# Tuning a minibinder against a Comamonas DUF1877 family protein

Target sequence: MSVQGLFYALPRHGLRALLVEPSGIDDYLQRHAEQGGPLAMLDQGSWWQQDMQRLSEIEAGVAVDGTLAQHCWAWPADLVTDSAQGLSAITATQLVQRMHAWQKAQDGMPPDIDALRYWVRRQAALRSFWQAAAQRRDAVLLYVV

Starting minibinder, 67 residues: MSDDDYDYEEAYNAAEIVFHFLLMYGLDNEAGIDEAMEKFSEDYPPGEVREMRKLIRELRREYRARQ

Modelled complex:
């Protein structure tokens, strides 16, 4: 089943408040949108899990059970920084080797140019988002719908 | 209309990945570059594809000079 993954970068004190009372996540996200200062957000669509598997330098987030209808994972600011540092060390050769191995494990065939084209954009977006969040000393919240 | 609207850093990072892909499979020749750029042109801005092609050729030149 396809579920969409939305990554939000937010101030670390904001994450701390949400971890104490996860039922407030929807209101928090809506409040920032209404006040004209929206949080930085990245929509990775329904393929976000595969993206995360291929970029394992993004460490596992902490699951946050706010409601049965919504699943969230959180990265405190220190974990965001550590993950971003790992992402910065990945070379183009390593990314290609990783894509080759992952694609082969999935369907027994090496990647082609179409698979490469699709993946290049997605991994770049994730790396850029995490690096920018780390530079701001932000936390990250994954909101799965 | 504006095929020159693209992020240079994005173009460079993409070109680097594509070049190493082509290198890994022995496709770092003009035919391989042309095929890759034709595929990327399907949903990348034309200016970005043009810059990627130029960058891939530069990366190839630098790589071969070190061999």
């Amino acid at each position: 089943m396809s579920v969409q993954g939305l990554f939000y970068a937010l101030p670390r004190h904001g994450l701390r408040a949400l971890l104490v009372e996860p039922s407030g996540i929807d209101d928090y996200l809506q409040r920032h949108a209404e006040q004209g200062g929206p949080l930085a957000m990245l929509d990775q669509g329904s393929w976000w899990q595969q993206d995360m598997q291929r970029l394992s330098e993004i460490e596992a987030g902490v699951a946050v059970d706010g409601t049965l209808a919504q699943h969230c994972w959180a990265w405190p600011a220190d974990l965001v920084t550590d993950s971003a540092q790992g992402l910065s060390a990945i070379t183009a050769t390593q990314l290609v080797q990783r894509m080759h191995a992952w694609q082969k494990a999935q369907d027994g065939m090496p990647p082609d140019i179409d698979a490469l084209r699709y993946w290049v954009r997605r991994q770049a977006a994730l790396r850029s988002f995490w690096q920018a969040a780390a530079q701001r000393r932000d936390a990250v919240l994954l909101y799965v719908v | 209309m504006s095929d020159d609207d693209y992020d240079y850093e994005e173009a460079y990072n993409a070109a680097e990945i594509v070049f190493h892909f082509l290198l890994m499979y022995g496709l770092d020749n003009e035919a391989g570059i042309d095929e890759a750029m034709e595929k990327f042109s399907e949903d990348y801005p034309p200016g970005e594809v043009r810059e990627m092609r130029k960058l891939i050729r530069e990366l190839r030149r630098e790589y071969r000079a070190r061999q």

The site on this DUF1877 protein was mostly helical. Its hydrophobic residues included L95, V96, M99, I113, L116, W119 and V120, and its charged ones included D114, R117, R121 and R127. The binder faced it with helix 1, helix 2 and the loop that followed. Below, residues numbered up to 67 are the binder's, and higher numbers are the target's.

All structures and binding outcomes were computed, and none was tested by experiment. Each mutant was compared with the parent sequence, the best design up to that point.

## 1. I17->L + F21->I

In binder helix 1, I17 touched target A92, L95 and V120, while F21 lay against V96, P111, D112, I113 and L116. When these replacements went into the binder, predicted affinity fell. L17 added W119, but I21 kept only V96 and L116. Losing the ring's reach probably outweighed any gain at position 17.

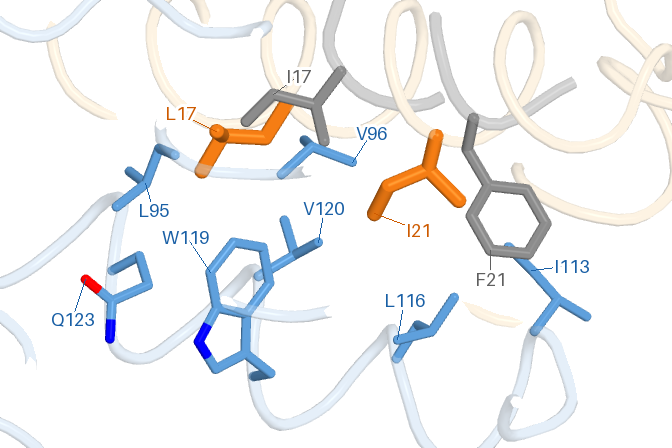
I17->L + F21->I, with old side chains in gray, new ones in orange, and target residues including L95, V96, L116 and W119 in blue. Dashes in these pictures mark polar contacts in a single prediction; the discussion ignores those that don't recur across predictions.

## 2. E42->P + D43->E

E42, in helix 2, and D43, in the next loop, both formed salt bridges with target R117. The predicted effect of this pair on binding was strongly negative. The mutant could not be placed reliably on the target. Proline removed a charge and may also have distorted the end of the helix.

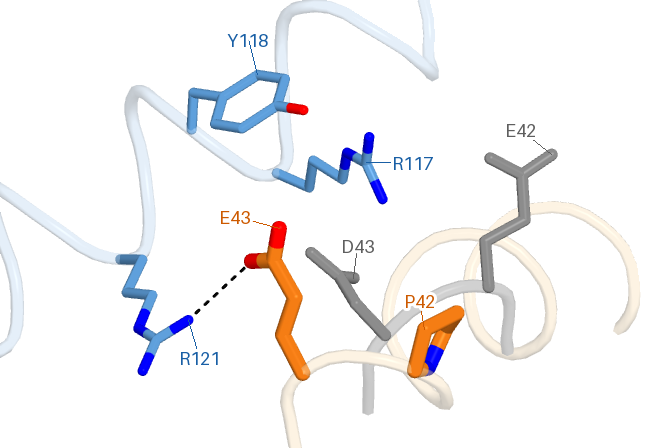
E42->P + D43->E beside target R117, Y118 and R121.

## 3. F40->Y + D43->F

F40, in helix 2, rested against target R117 and V120, and D43 paired with R117. Introducing these replacements greatly decreased modelled affinity. No convincing binding mode emerged. The lost salt bridge, or a hydroxyl pushed into a hydrophobic contact, could have been responsible.

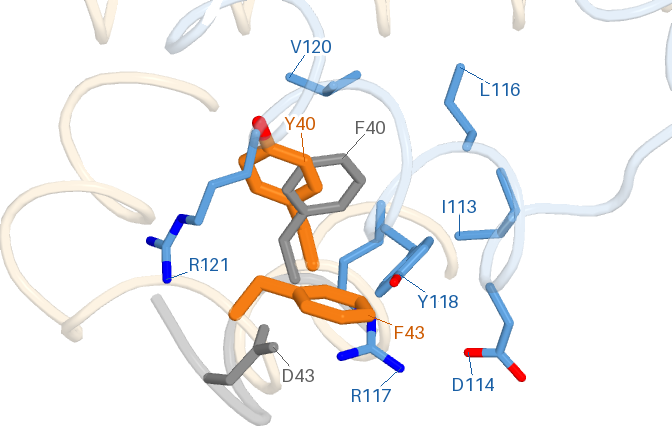
F40->Y + D43->F overlaid on the parent's pose, near target R117, V120 and R121.

## 4. N13->R + Y44->F

N13, in helix 1, had no lasting target contact, while loop residue Y44 leaned on target R121. The expected effect on affinity was beneficial, and this mutant became the parent sequence. R13 hydrogen-bonded to the backbone of target I90, despite the positive R127 nearby, and F44 met both R117 and R121. Arginine's reach or the less polar ring may have helped, but neither was tested alone.

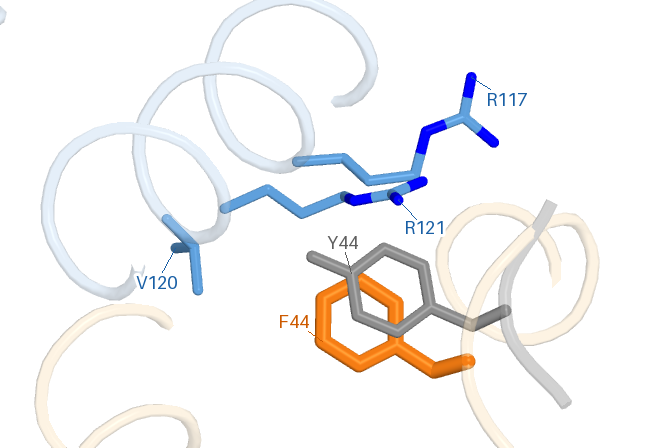
Y44->F beside target R117, V120 and R121.

## 5. E16->Q + A36->G

E16, in helix 1, touched target A92, and A36, in helix 2, touched I113. With these replacements in place, computed affinity fell sharply. The binder's position became uncertain. Glycine may have loosened helix 2 while removing a small hydrophobic contact.

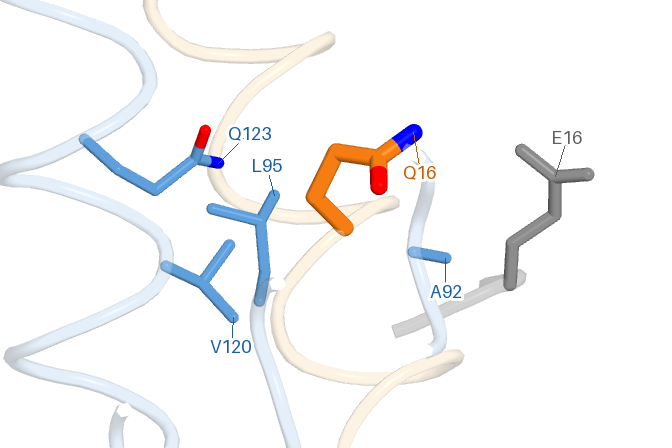
E16->Q overlaid on the parent's pose, near target A92, L95 and Q123.

## 6. E35->R + F44->L

E35, in helix 2, grazed target I113, while F44 lay against R117 and R121. The modelled effect on binding was negative. R35 settled against I113, but L44 only brushed R121, and binder H20 lost its hydrogen bond to target T93. A flat ring probably covered the arginine side chains better than leucine did.

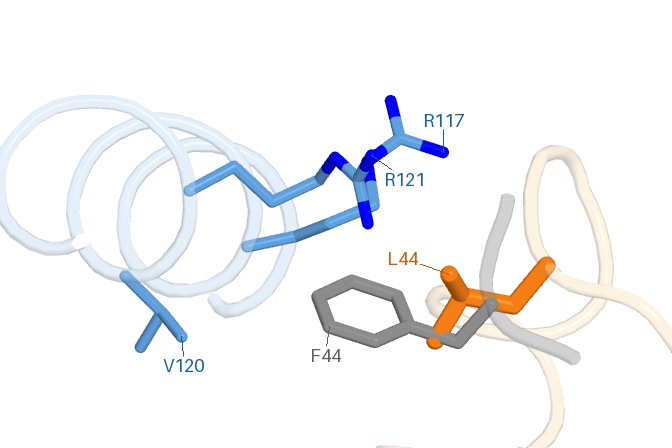
F44->L beside target R117, V120 and R121.

## 7. R13->Q + E48->F

R13 bonded to the backbone of target I90, whereas E48, in helix 3, had no regular target partner. Introducing the pair decreased predicted affinity. Q13 hydrogen-bonded to target R127 and Q131, and F48 found no partner. Binder F21 lost target M99, and A36 lost I113. These losses, with that of the backbone bond, may have outweighed the new bonds.

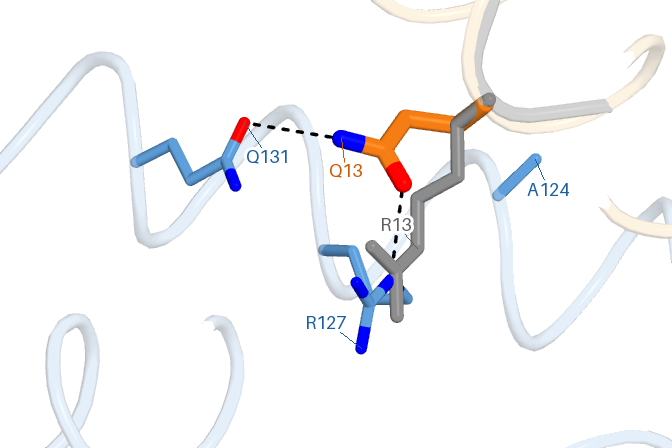
R13->Q near target A124, R127 and Q131, with the parent overlaid on the mutant's pose.

## 8. L22->M + F40->W

L22, in helix 1, skimmed target I113, and F40 sat against L116, R117 and V120. The expected effect on affinity was highly detrimental. M22 made no stable contact, W40 lost L116, and binder D43 no longer packed against R117. Tryptophan may have been too bulky to sit as phenylalanine had.

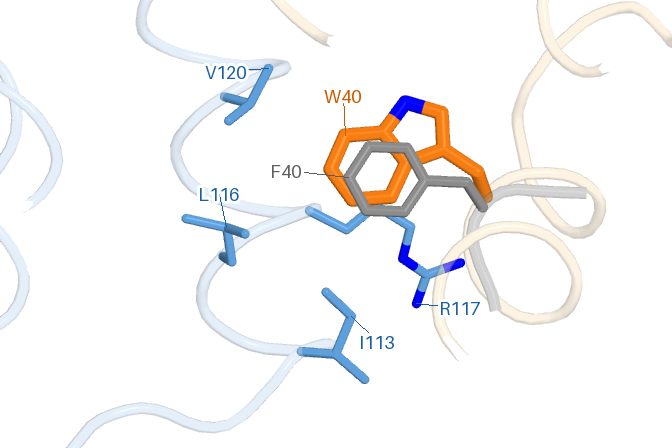
F40->W among target I113, L116, R117 and V120.

## 9. Y25->L + F40->L

Y25, in helix 1, hydrogen-bonded to target H100 and touched P110 and P111, while F40 covered L116, R117 and V120. When both became leucine, predicted affinity dropped steeply. L25 scarcely reached P111, and L40 lost L116. Leucine apparently lacked the reach of either ring, and it offered no hydroxyl for H100.

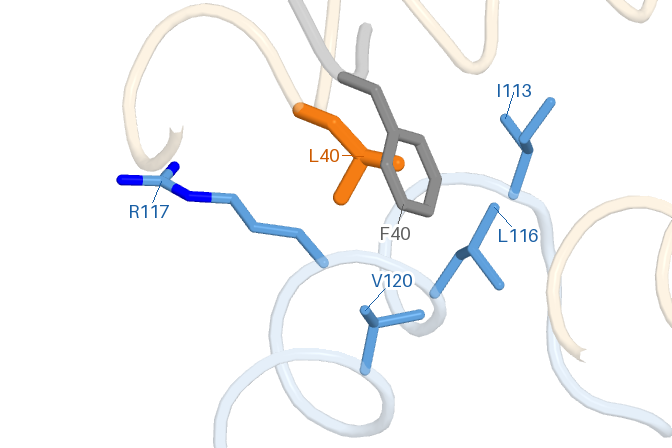
F40->L among target I113, L116, R117 and V120.

## 10. A36->G + D43->N

A36 touched target I113, and in this parent D43 formed salt bridges with both R117 and R121. The computed effect on binding was strongly negative. No dependable complex was obtained. Asparagine kept aspartate's size without its charge, which suggested that the salt bridges mattered, though glycine could also explain the result.

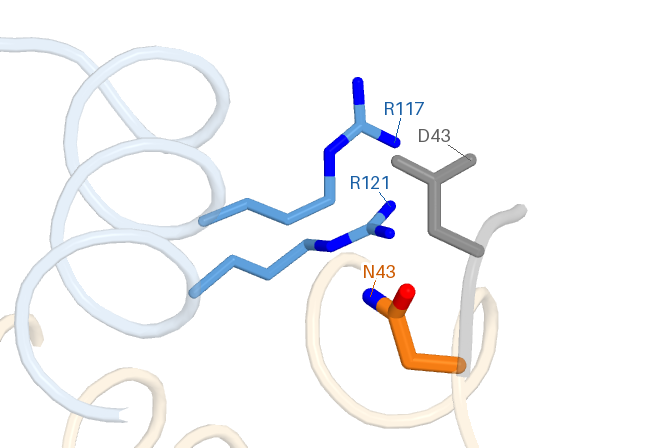
D43->N overlaid on the parent's pose, near target R117 and R121.

## 11. E10->R + E16->Q

In helix 1, E10 had no persistent target contact, and E16 touched target A92. Introducing these replacements greatly decreased expected affinity. The binding mode was unresolved, and the old contacts did not explain why. Making the helix more positive near target R127 was one possible cause.

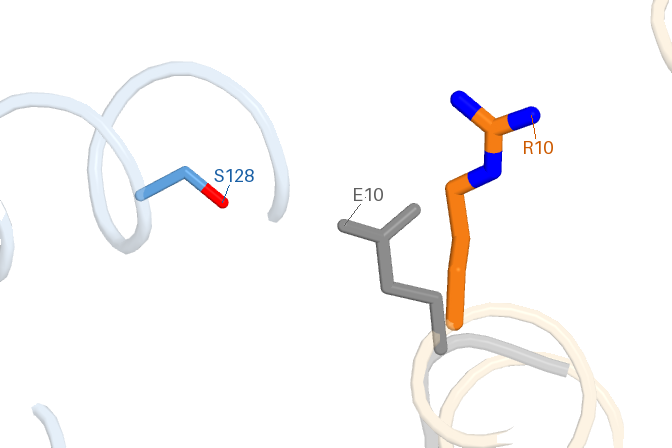
E10->R overlaid on the parent's pose, near target S128.

## 12. A36->Y + E42->Y

A36 rested on target I113, while E42 paired with R117 and lay near the negative D114. The predicted effect on affinity was severely detrimental. Y36 reached I113 and L116, but Y42 lost hold of the target, and binder K39 lost its salt bridge to D114. The added packing seemed too little to repay the broken charge pairs.

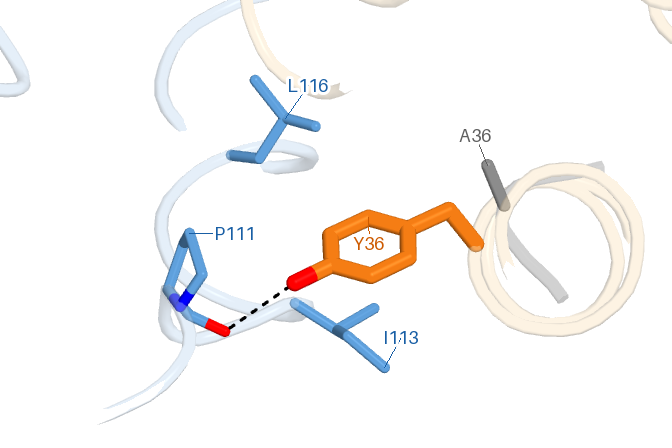
A36->Y beside target P111, I113 and L116.

## 13. E42->Q + F44->K

E42 formed a salt bridge with target R117, and F44 lay against R117 and R121. When these replacements were made, modelled affinity fell a long way. The mutant had no trustworthy placement. Removing an acid and adding a lysine beside the target's arginines probably turned attraction into repulsion.

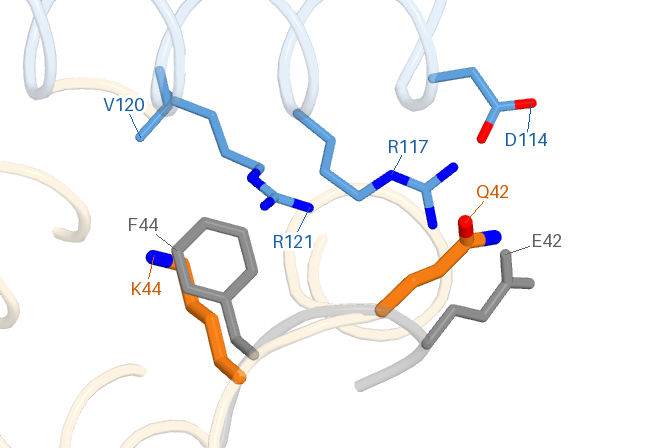
E42->Q + F44->K overlaid on the parent's pose, near target D114, R117 and R121.

## 14. F21->L + A36->G

F21 contacted target V96, M99, P111, D112, I113 and L116, and A36 also touched I113. The predicted effect on binding was strongly negative. No well-defined complex emerged. Shrinking both side chains may have left I113 poorly covered.

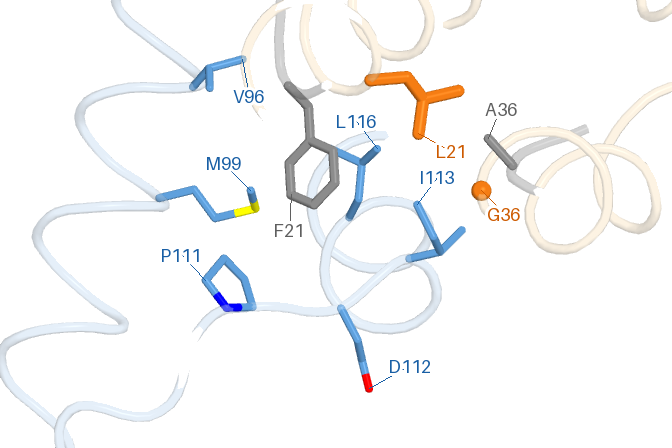
F21->L + A36->G overlaid on the parent's pose, near target M99, P111, I113 and L116.

## 15. R13->D + D43->E

R13 bonded to the backbone of target I90, and D43 paired with R117 and R121. Introducing these replacements sharply decreased computed affinity. D13 had no consistent contact, whereas E43 kept the salt bridges. The lost backbone bond was the likelier cause, although the longer acid may have carried its own cost.

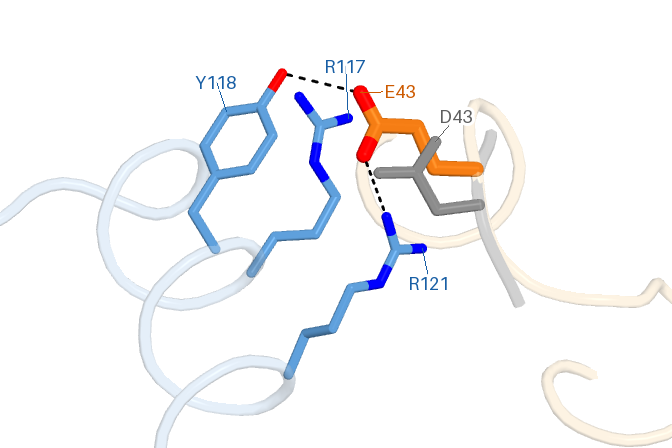
D43->E beside target R117, Y118 and R121.

## 16. I17->F + H20->Q

In helix 1, I17 touched target A92, L95 and V120, and H20 hydrogen-bonded to T93. The expected effect on affinity was beneficial, and this mutant became the parent sequence. F17 spread across target L95, V96, M99, L116, W119 and V120. Q20 kept the T93 bond and touched A92, while binder R13 gained a bond to the backbone of target S88. Fuller coverage of the hydrophobic patch was a plausible reason, though the two replacements were not separated.

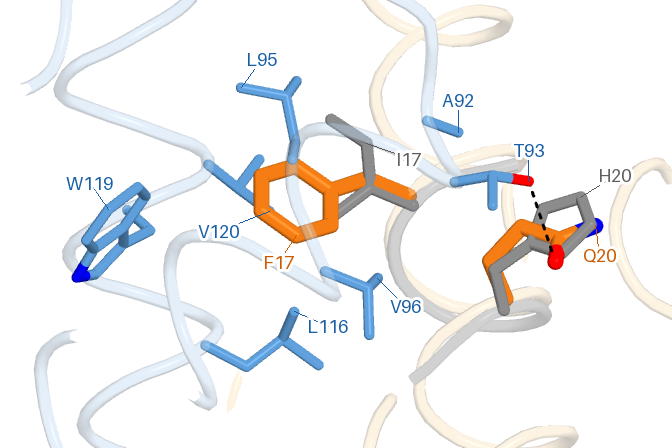
I17->F + H20->Q among target A92, T93, L95, V96, L116, W119 and V120.

## 17. F17->D + Y25->R

F17 occupied the hydrophobic patch around target L95 and W119, while Y25 engaged H100, P110 and P111. When these replacements went in, predicted affinity fell steeply. The binder could not be positioned with confidence. Burying an acid among nonpolar residues was probably costly, and losing the tyrosine may have added to the penalty.

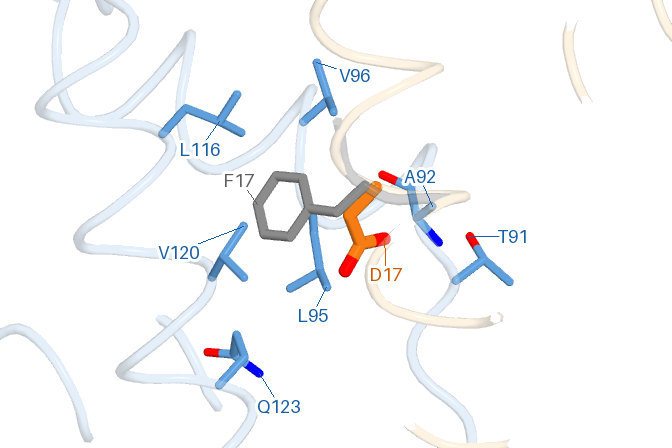
F17->D overlaid on the parent's pose, near target L95, V96, L116 and V120.

## The resulting design and its site

Mutant 16 was the best design, with predicted binding far better than that of the starting binder. It carried N13->R + I17->F + H20->Q + Y44->F.

Final sequence: MSDDDYDYEEAYRAAEFVFQFLLMYGLDNEAGIDEAMEKFSEDFPPGEVREMRKLIRELRREYRARQ

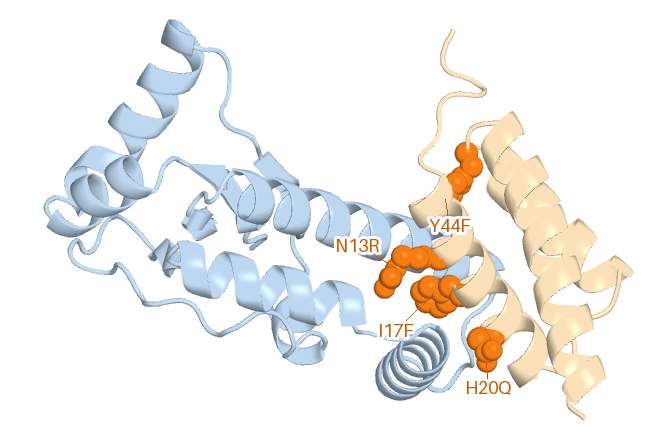
The whole final complex, with the target in pale blue, the binder in pale orange and side chains that differ from the start as orange spheres.

Because replacements always came in pairs, the preference at any one position remained an inference. On binder helix 1, the predictions favored phenylalanine at 17 and 21 for the target's hydrophobic patch, and tyrosine at 25 for target H100 and the nearby prolines. They also favored arginine at 13 to reach the target backbone, and glutamine at 20 to bond with T93.

On helix 2 and its loop, they favored alanine at 36, phenylalanine at 40 and 44, and complementary charges. Binder K39 faced target D114, while E42 and D43 faced the region of R117 and R121.

The predictions argued against aliphatic side chains in place of the interface rings, tyrosine or tryptophan at 40, glycine at 36, and an acid at 13 or 17. Both mutants containing E16->Q also fared badly, for reasons the contacts left unclear. Overall, the favored binder covered the target's nonpolar surface with well-fitted aromatic rings and kept its acids beside R117.